# Designing a nanobody against an actinomycete cupin

The site on this cupin from Actinomycetes posed a mixed chemical problem: its strands interleaved isoleucines and alanines with acidic side chains. A binder had to cover the small nonpolar patches while accommodating the charges and backbone groups around them. All structures and effects on binding described here were computed, and none was tested experimentally.

Target sequence: MSTGSHGDVQLENEHFRVTQWTIEPGGVIPMHRHDFEYVVIPLVTDIMHVRNADGTEIEAALQTGVSYTRPAGSEHEVSNPHSSANIVFVEVEKLA

Starting nanobody: EVQLVESGGGLVQAGGSLRLSCVASGITISNEILAWYRQPPGNERDWVATIAPGIPFYADSVKGRFTVSRDNAKNTLYLQMNSLEPEDTATYYCWDQNDEIWGQGTLVTVSS

Predicted structure:
């Protein structure tokens, strides 16, 4: 039933879509593909599990307020198997 | 060109200690997110520890026994491994999150 994650779109205009994501302990954002280049802005300092479409898996560190970009075409599942706290980050997608 | 070179592996008895080094070139490690992974014989690569500015993270299996650290002056990442167990036998790899670059690995063998 529940994935243990939630996205809340904060803003969307012709240029950007801004979504805040929360992944509860043990939660997952299921496999999804990003059609647009995007910025990730972590709101917590934690470690997030990433499983890429090709099956490779990594543990990605997030640092509060330290933003990074991801290219269009990124396809992955992200989860919170390690932390007892919520993982929270904002994604800013460049639509145009 | 970013390069990561691991060293310090070897044979050690159970209960022993070993320090691994990963020397970086082509990047300055002070603000990088760097990690250690290990691949036990015949198994998939497993995450061990990550160091970022601020706080390190550890896999449950190594908490309290392993410490990741960096020496910015030597541009080197370390993994201090204490209370080693035969299950820690693996090739240890250093990894840079931003560049997605792996080192070549250094073999650690823990004998009982």

Residues were numbered sequentially along each chain, without an antibody scheme. From the nanobody's framework, Tyr37 hydrogen-bonded to the backbone of target Glu59, and Trp47 lay against target Ile47, Glu59 and His82. The binding loops, CDR1 to CDR3, supplied the other contacts. Each step made replacements in the template, the best nanobody up to that point.

1. The replacement of proline 53 to glycine removed a CDR2 ring that rested on target Gln63. The variant scored above the starting design and became the template. Gly53 hardly reached Gln63, so the contacts did not explain the gain; added flexibility may have suited this version of the loop.

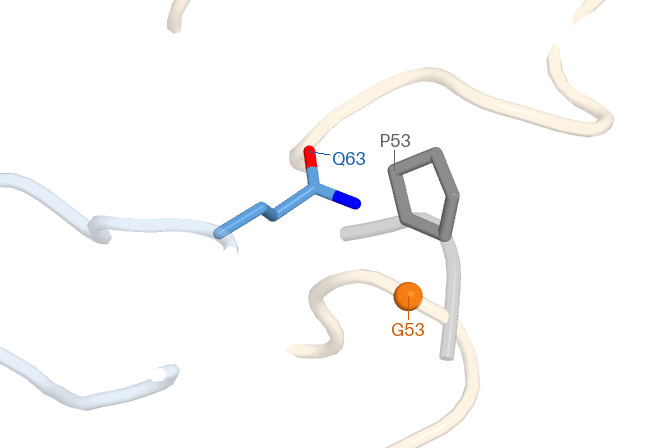
Proline 53 to glycine beside target Gln63, with the old side chain gray, the new residue orange and the target blue. Throughout, dashed lines are the polar contacts of just the one model drawn; the text follows the consensus of the predictions, so the two can differ.

2. CDR2 was changed from phenylalanine 57 to tyrosine, adding a hydroxyl to a ring that covered target Thr45, Asp46 and Ile47. The modelled interaction got much weaker. Tyr57 kept only Ile47, suggesting that the loop as it stood could not seat the hydroxyl without shifting the ring.

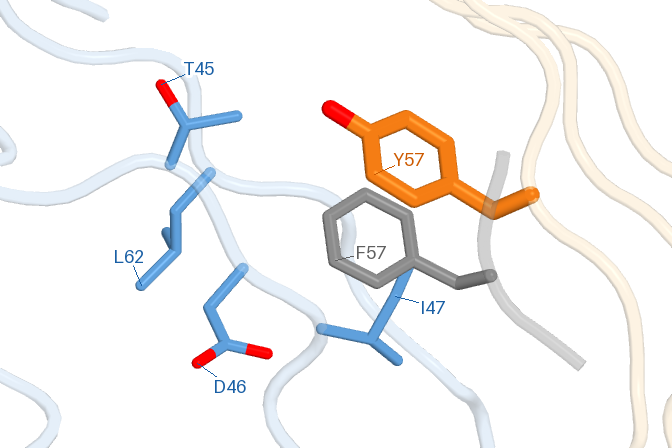
Phenylalanine 57 to tyrosine, with target Thr45, Asp46 and Ile47.

3. In CDR3, tryptophan 95 to methionine replaced a side chain lying against target Ile58. This design was predicted to bind far worse. Met95 still met Ile58, but binder Ala52 lost target Gln63. The broad, rigid indole may have braced the interface better than a flexible chain.

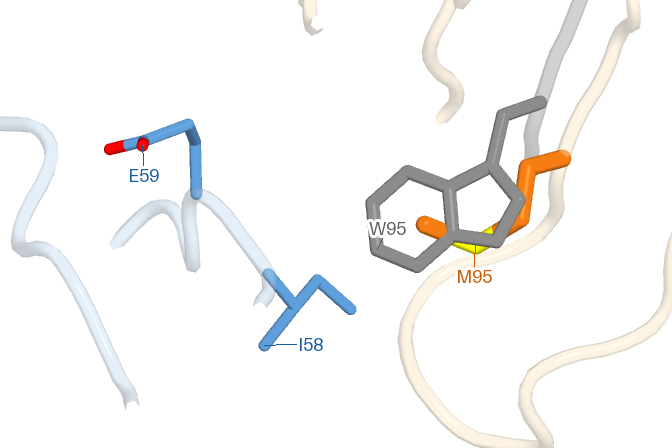
Tryptophan 95 to methionine, with target Ile58 and Glu59.

4. This step paired tryptophan 95 to methionine with glutamine 97 to lysine. The tryptophan touched target Ile58, while the glutamine lay on target Ala60 and Ala61 and hydrogen-bonded to the latter's backbone. The pair scored far below the template. Unlike the variant with methionine alone, it could not be placed reliably, perhaps because lysine could not reproduce the amide's bond.

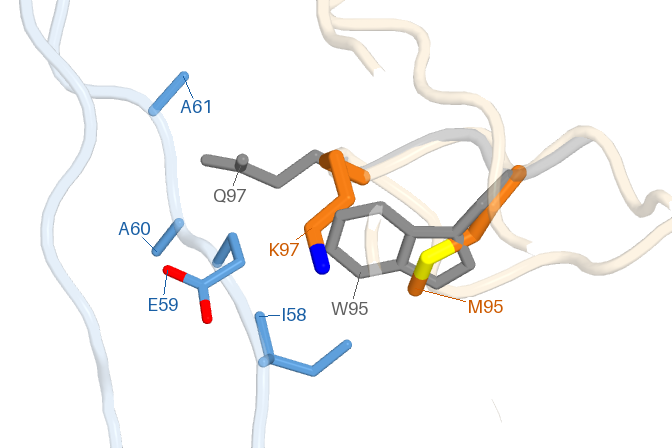
Tryptophan 95 to methionine and glutamine 97 to lysine, overlaid on the earlier pose by target Ile58 through Ala61.

5. Phenylalanine 57 to serine put a small polar group in place of the ring over target Thr45, Asp46 and Ile47. Predicted binding was much worse. No dependable pose emerged, plausibly because serine left that patch uncovered.

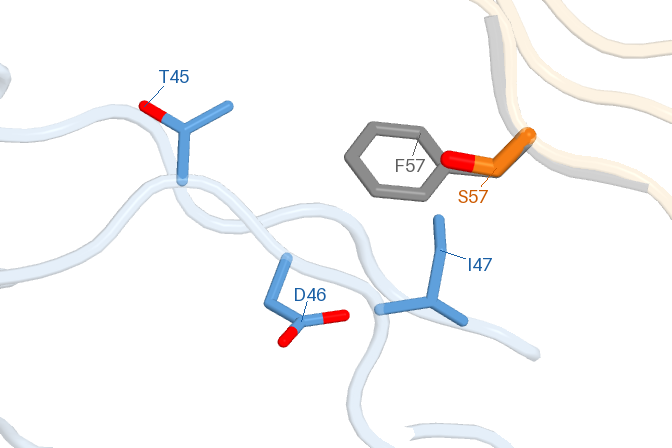
Phenylalanine 57 to serine, overlaid on the earlier pose by target Thr45, Asp46 and Ile47.

6. Phenylalanine 57 to leucine offered the same three target residues a branched nonpolar side chain. The result scored far below the template, and its placement was uncertain. Hydrophobicity alone apparently could not stand in for a flat ring.

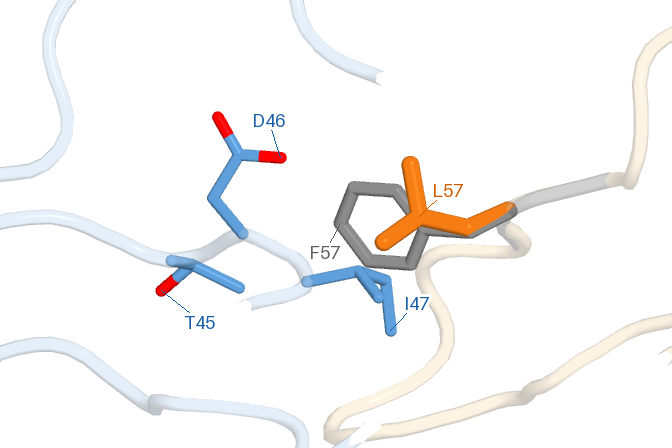
Phenylalanine 57 to leucine, overlaid on the earlier pose by target Thr45, Asp46 and Ile47.

7. Isoleucine 55 to valine was combined with phenylalanine 57 to tyrosine. The isoleucine grazed target Thr45, which the phenylalanine covered along with Asp46 and Ile47. The modelled interaction became far weaker, with no trustworthy pose. Shortening residue 55 evidently did not help the loop accept tyrosine.

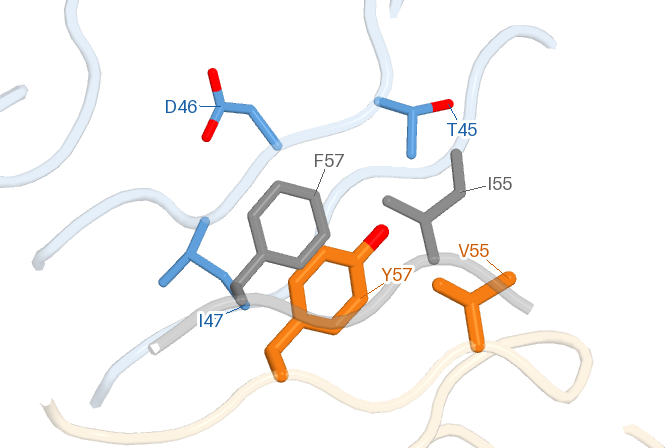
Isoleucine 55 to valine and phenylalanine 57 to tyrosine, with target Thr45, Asp46 and Ile47.

8. Alanine 52 to arginine and glycine 53 to asparagine enlarged two CDR2 residues, the first resting on target Gln63 and the second just brushing it. The variant scored far below the template and had no well-defined position. Crowding near Gln63 was a possible cause, though neither replacement was tested alone.

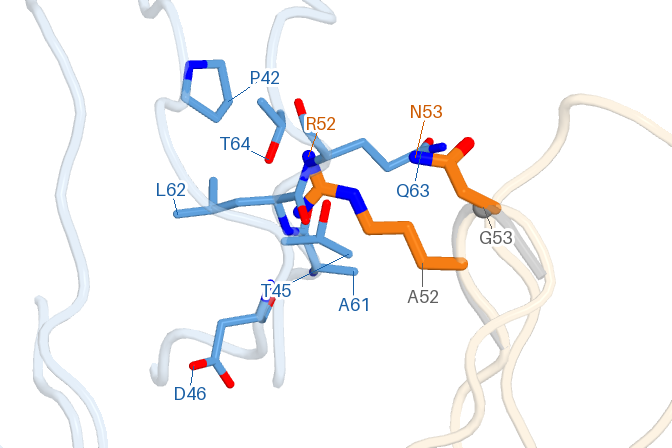
Alanine 52 to arginine and glycine 53 to asparagine, overlaid on the earlier pose near target Thr45, Gln63 and Thr64.

9. Glycine 53 to aspartate added a carboxylate where the binder only skimmed target Gln63. The design scored about level with the template, which was kept. Asp53 touched and hydrogen-bonded to target Thr45 and Gln63, and binder Tyr37 gained contact with target Ile58. The cost of stripping water from the charge may have offset these additions.

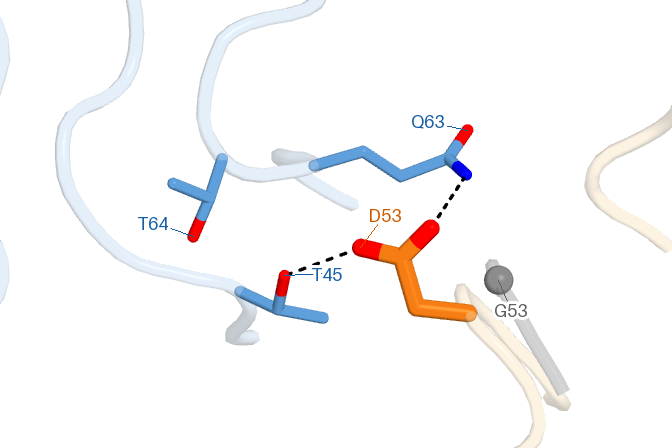
Glycine 53 to aspartate, with target Thr45, Gln63 and Thr64.

10. Proline 56 to threonine accompanied phenylalanine 57 to tyrosine. The proline had no lasting target contact, and the phenylalanine lay across target Thr45, Asp46 and Ile47. This pair was predicted to bind better, and both replacements entered the template. Tyr57 covered Asp46 and Ile47, while Thr56 found no steady partner. Binder Ala52 lost target Gln63, and binder Gln97 stopped packing against target Ala61 but kept its hydrogen bond. Only Thr56 distinguished this design from that of step 2, so it probably let the loop adjust to tyrosine.

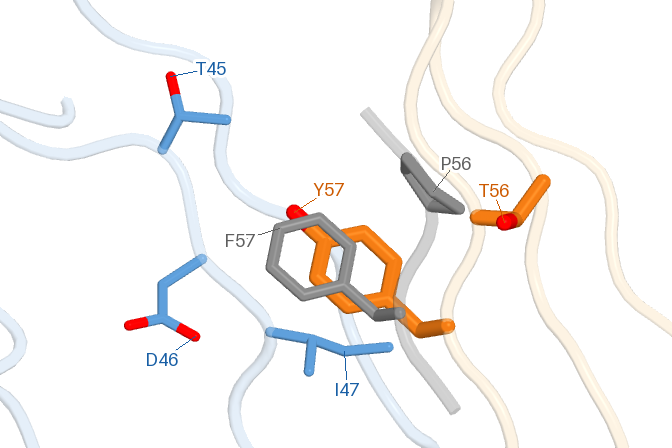
Proline 56 to threonine and phenylalanine 57 to tyrosine, with target Thr45, Asp46 and Ile47.

11. Threonine 50 to methionine came with glutamine 97 to asparagine. The threonine, in CDR2, touched target Ile47; the glutamine met target Ala60 and bonded to the Ala61 backbone. The modelled interaction weakened sharply, and the pose was unresolved. Methionine may have been too long, or asparagine too short.

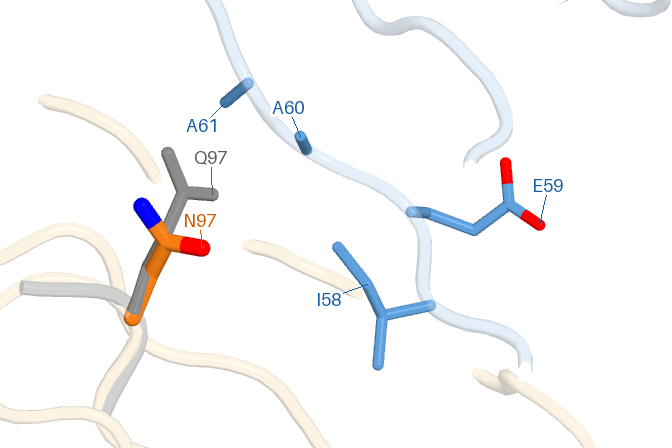
Glutamine 97 to asparagine, overlaid on the earlier pose by target Ile58 through Ala61.

12. Threonine 50 to alanine and isoleucine 55 to phenylalanine altered one residue against target Ile47 and another at the fringe of target Thr45. The design scored far below the template and could not be positioned with confidence. Either lost packing at 50 or added bulk at 55 could have been responsible.

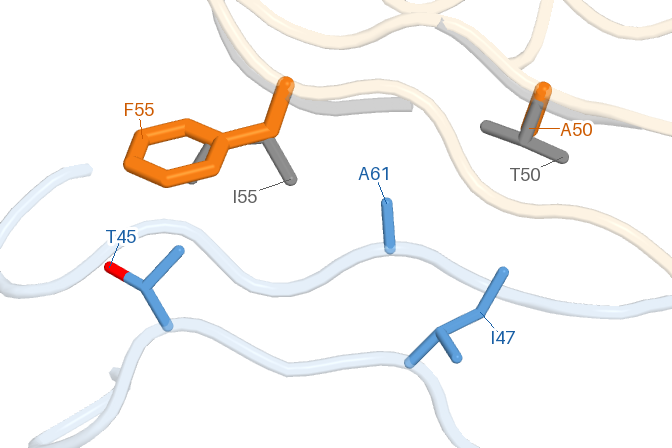
Threonine 50 to alanine and isoleucine 55 to phenylalanine, overlaid on the earlier pose by target Thr45, Ile47 and Ala61.

13. Glycine 53 to tyrosine was joined by tyrosine 57 to alanine. The glycine scarcely met target Gln63, whereas the old tyrosine covered target Asp46 and Ile47. Binding was predicted to be far worse, and no reliable arrangement appeared. Loss of the ring at 57 fitted steps 5 and 6, although bulk at 53 may have contributed.

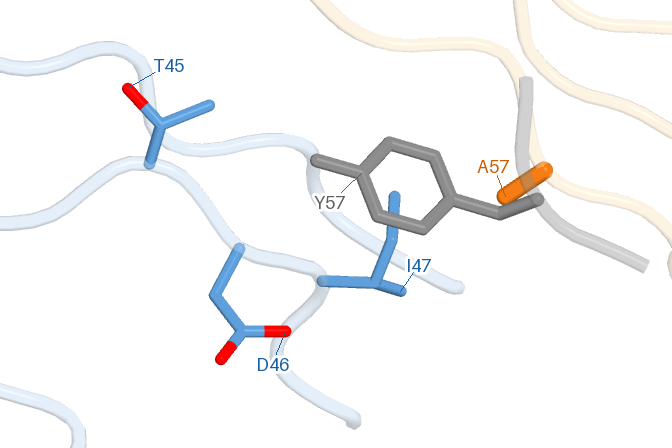
Tyrosine 57 to alanine, with target Thr45, Asp46 and Ile47.

14. In CDR1, isoleucine 33 to phenylalanine enlarged a side chain resting on target Ala61 and Gln63. It scored far below the template. Phe33 kept both partners, and binder Gln97 regained its packing against Ala61, so the contacts did not account for the drop. The ring may simply have fitted less comfortably.

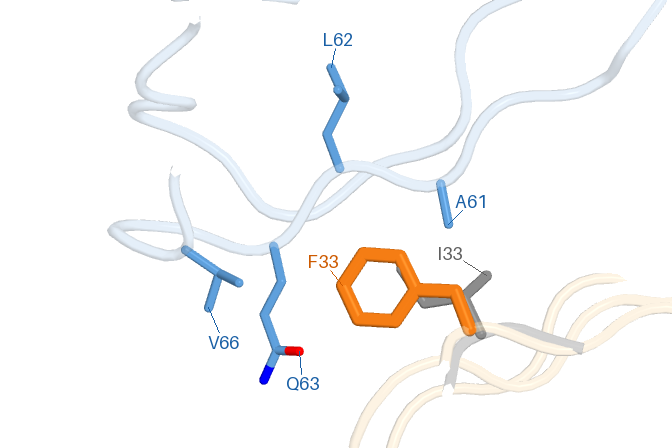
Isoleucine 33 to phenylalanine, with target Ala61, Leu62, Gln63 and Val66.

15. Glutamate 32 to arginine was paired with glycine 53 to proline. The glutamate, in CDR1, had no persistent target contact, and the glycine grazed target Gln63. The modelled interaction got stronger, making this the template. The restored Pro53 rested on Gln63, while Arg32 made no steady contact. The charge reversal may have suited the acidic site from a distance, or proline may have fitted the loop now carrying Thr56 and Tyr57; the two effects were not separated.

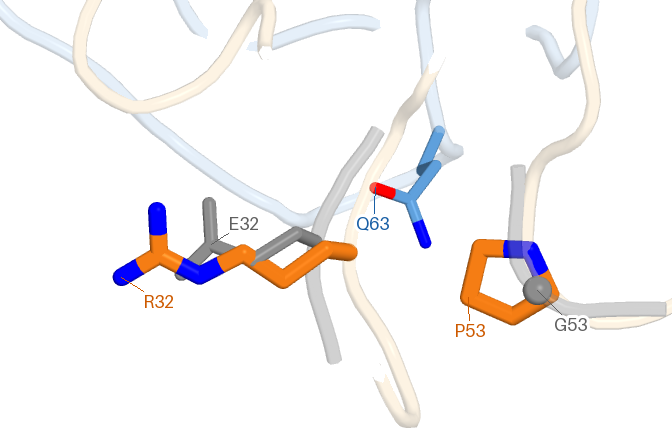
Glutamate 32 to arginine and glycine 53 to proline, with target Gln63.

16. Isoleucine 55 to asparagine came with glutamine 97 to histidine. The isoleucine lightly touched target Thr45, and the glutamine engaged target Ala60 and the Ala61 backbone. This variant was predicted to bind much worse, and its pose was doubtful. Histidine may have missed the backbone bond, though the new polarity at 55 could also have mattered.

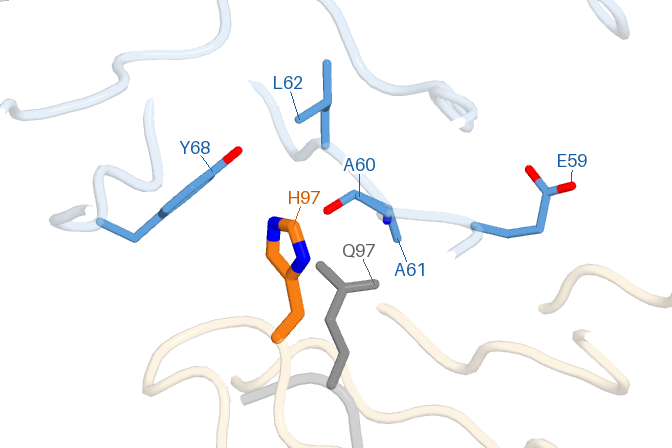
Glutamine 97 to histidine, with target Glu59, Ala60 and Ala61.

17. Glutamine 97 to phenylalanine and glutamate 100 to aspartate changed CDR3, where the glutamine held target Ala60 and the Ala61 backbone and the glutamate formed a salt bridge with target Arg70. The pair scored far below the template, without a credible placement. Phenylalanine's side chain could not make the hydrogen bond, and aspartate may have fallen short of Arg70.

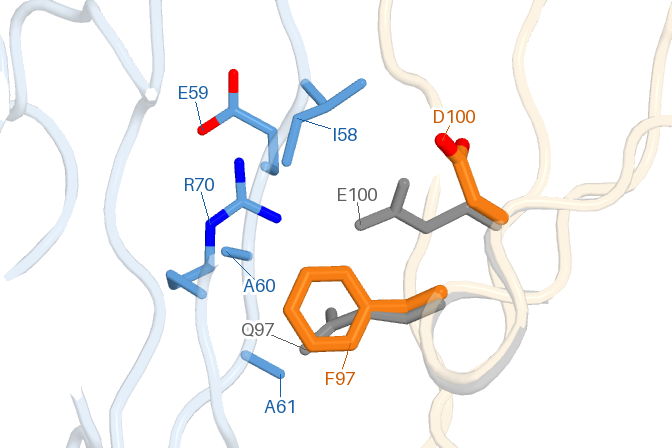
Glutamine 97 to phenylalanine and glutamate 100 to aspartate, overlaid on the earlier pose by target Ala60, Ala61 and Arg70.

The best design came from step 15 and scored far above the start, with a confidently modelled interface. Its net replacements were glutamate 32 to arginine, proline 56 to threonine and phenylalanine 57 to tyrosine.

Final nanobody: EVQLVESGGGLVQAGGSLRLSCVASGITISNRILAWYRQPPGNERDWVATIAPGITYYADSVKGRFTVSRDNAKNTLYLQMNSLEPEDTATYYCWDQNDEIWGQGTLVTVSS

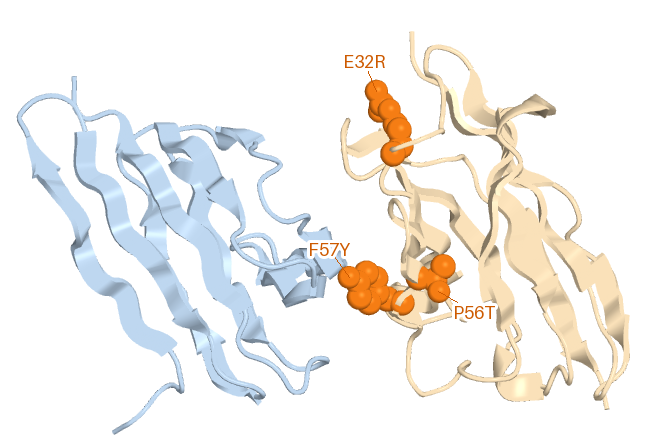
The final complex, with the target pale blue, the binder pale orange and side chains differing from the start as orange spheres.

The predictions favored aromatic cover for the target's isoleucines: binder Trp47 and a ring at 57 on target Ile47, and binder Tyr37 and Trp95 on target Ile58. Tyrosine at 57 was favored only alongside Thr56. Smaller binder side chains filled in, with Thr50 on target Ile47, Ile33 on target Ala61 and Gln63, and Pro53 also on Gln63. The polar anchors were hydrogen bonds from binder Tyr37 and Gln97 to the target backbone, and the salt bridge from binder Glu100 to target Arg70. Binder Glu44 remained near target Glu57, a possible repulsion that no step explored.

Binder position 53 accepted glycine, aspartate or proline, depending on context, and Arg32 was favored together with Pro53. The predictions argued against a nonaromatic residue at 57, methionine at 95, phenylalanine at 33, and enlarging 52 and 53 together. They also favored keeping Thr50, Ile55, Gln97 and Glu100, although these were only ever replaced alongside another residue.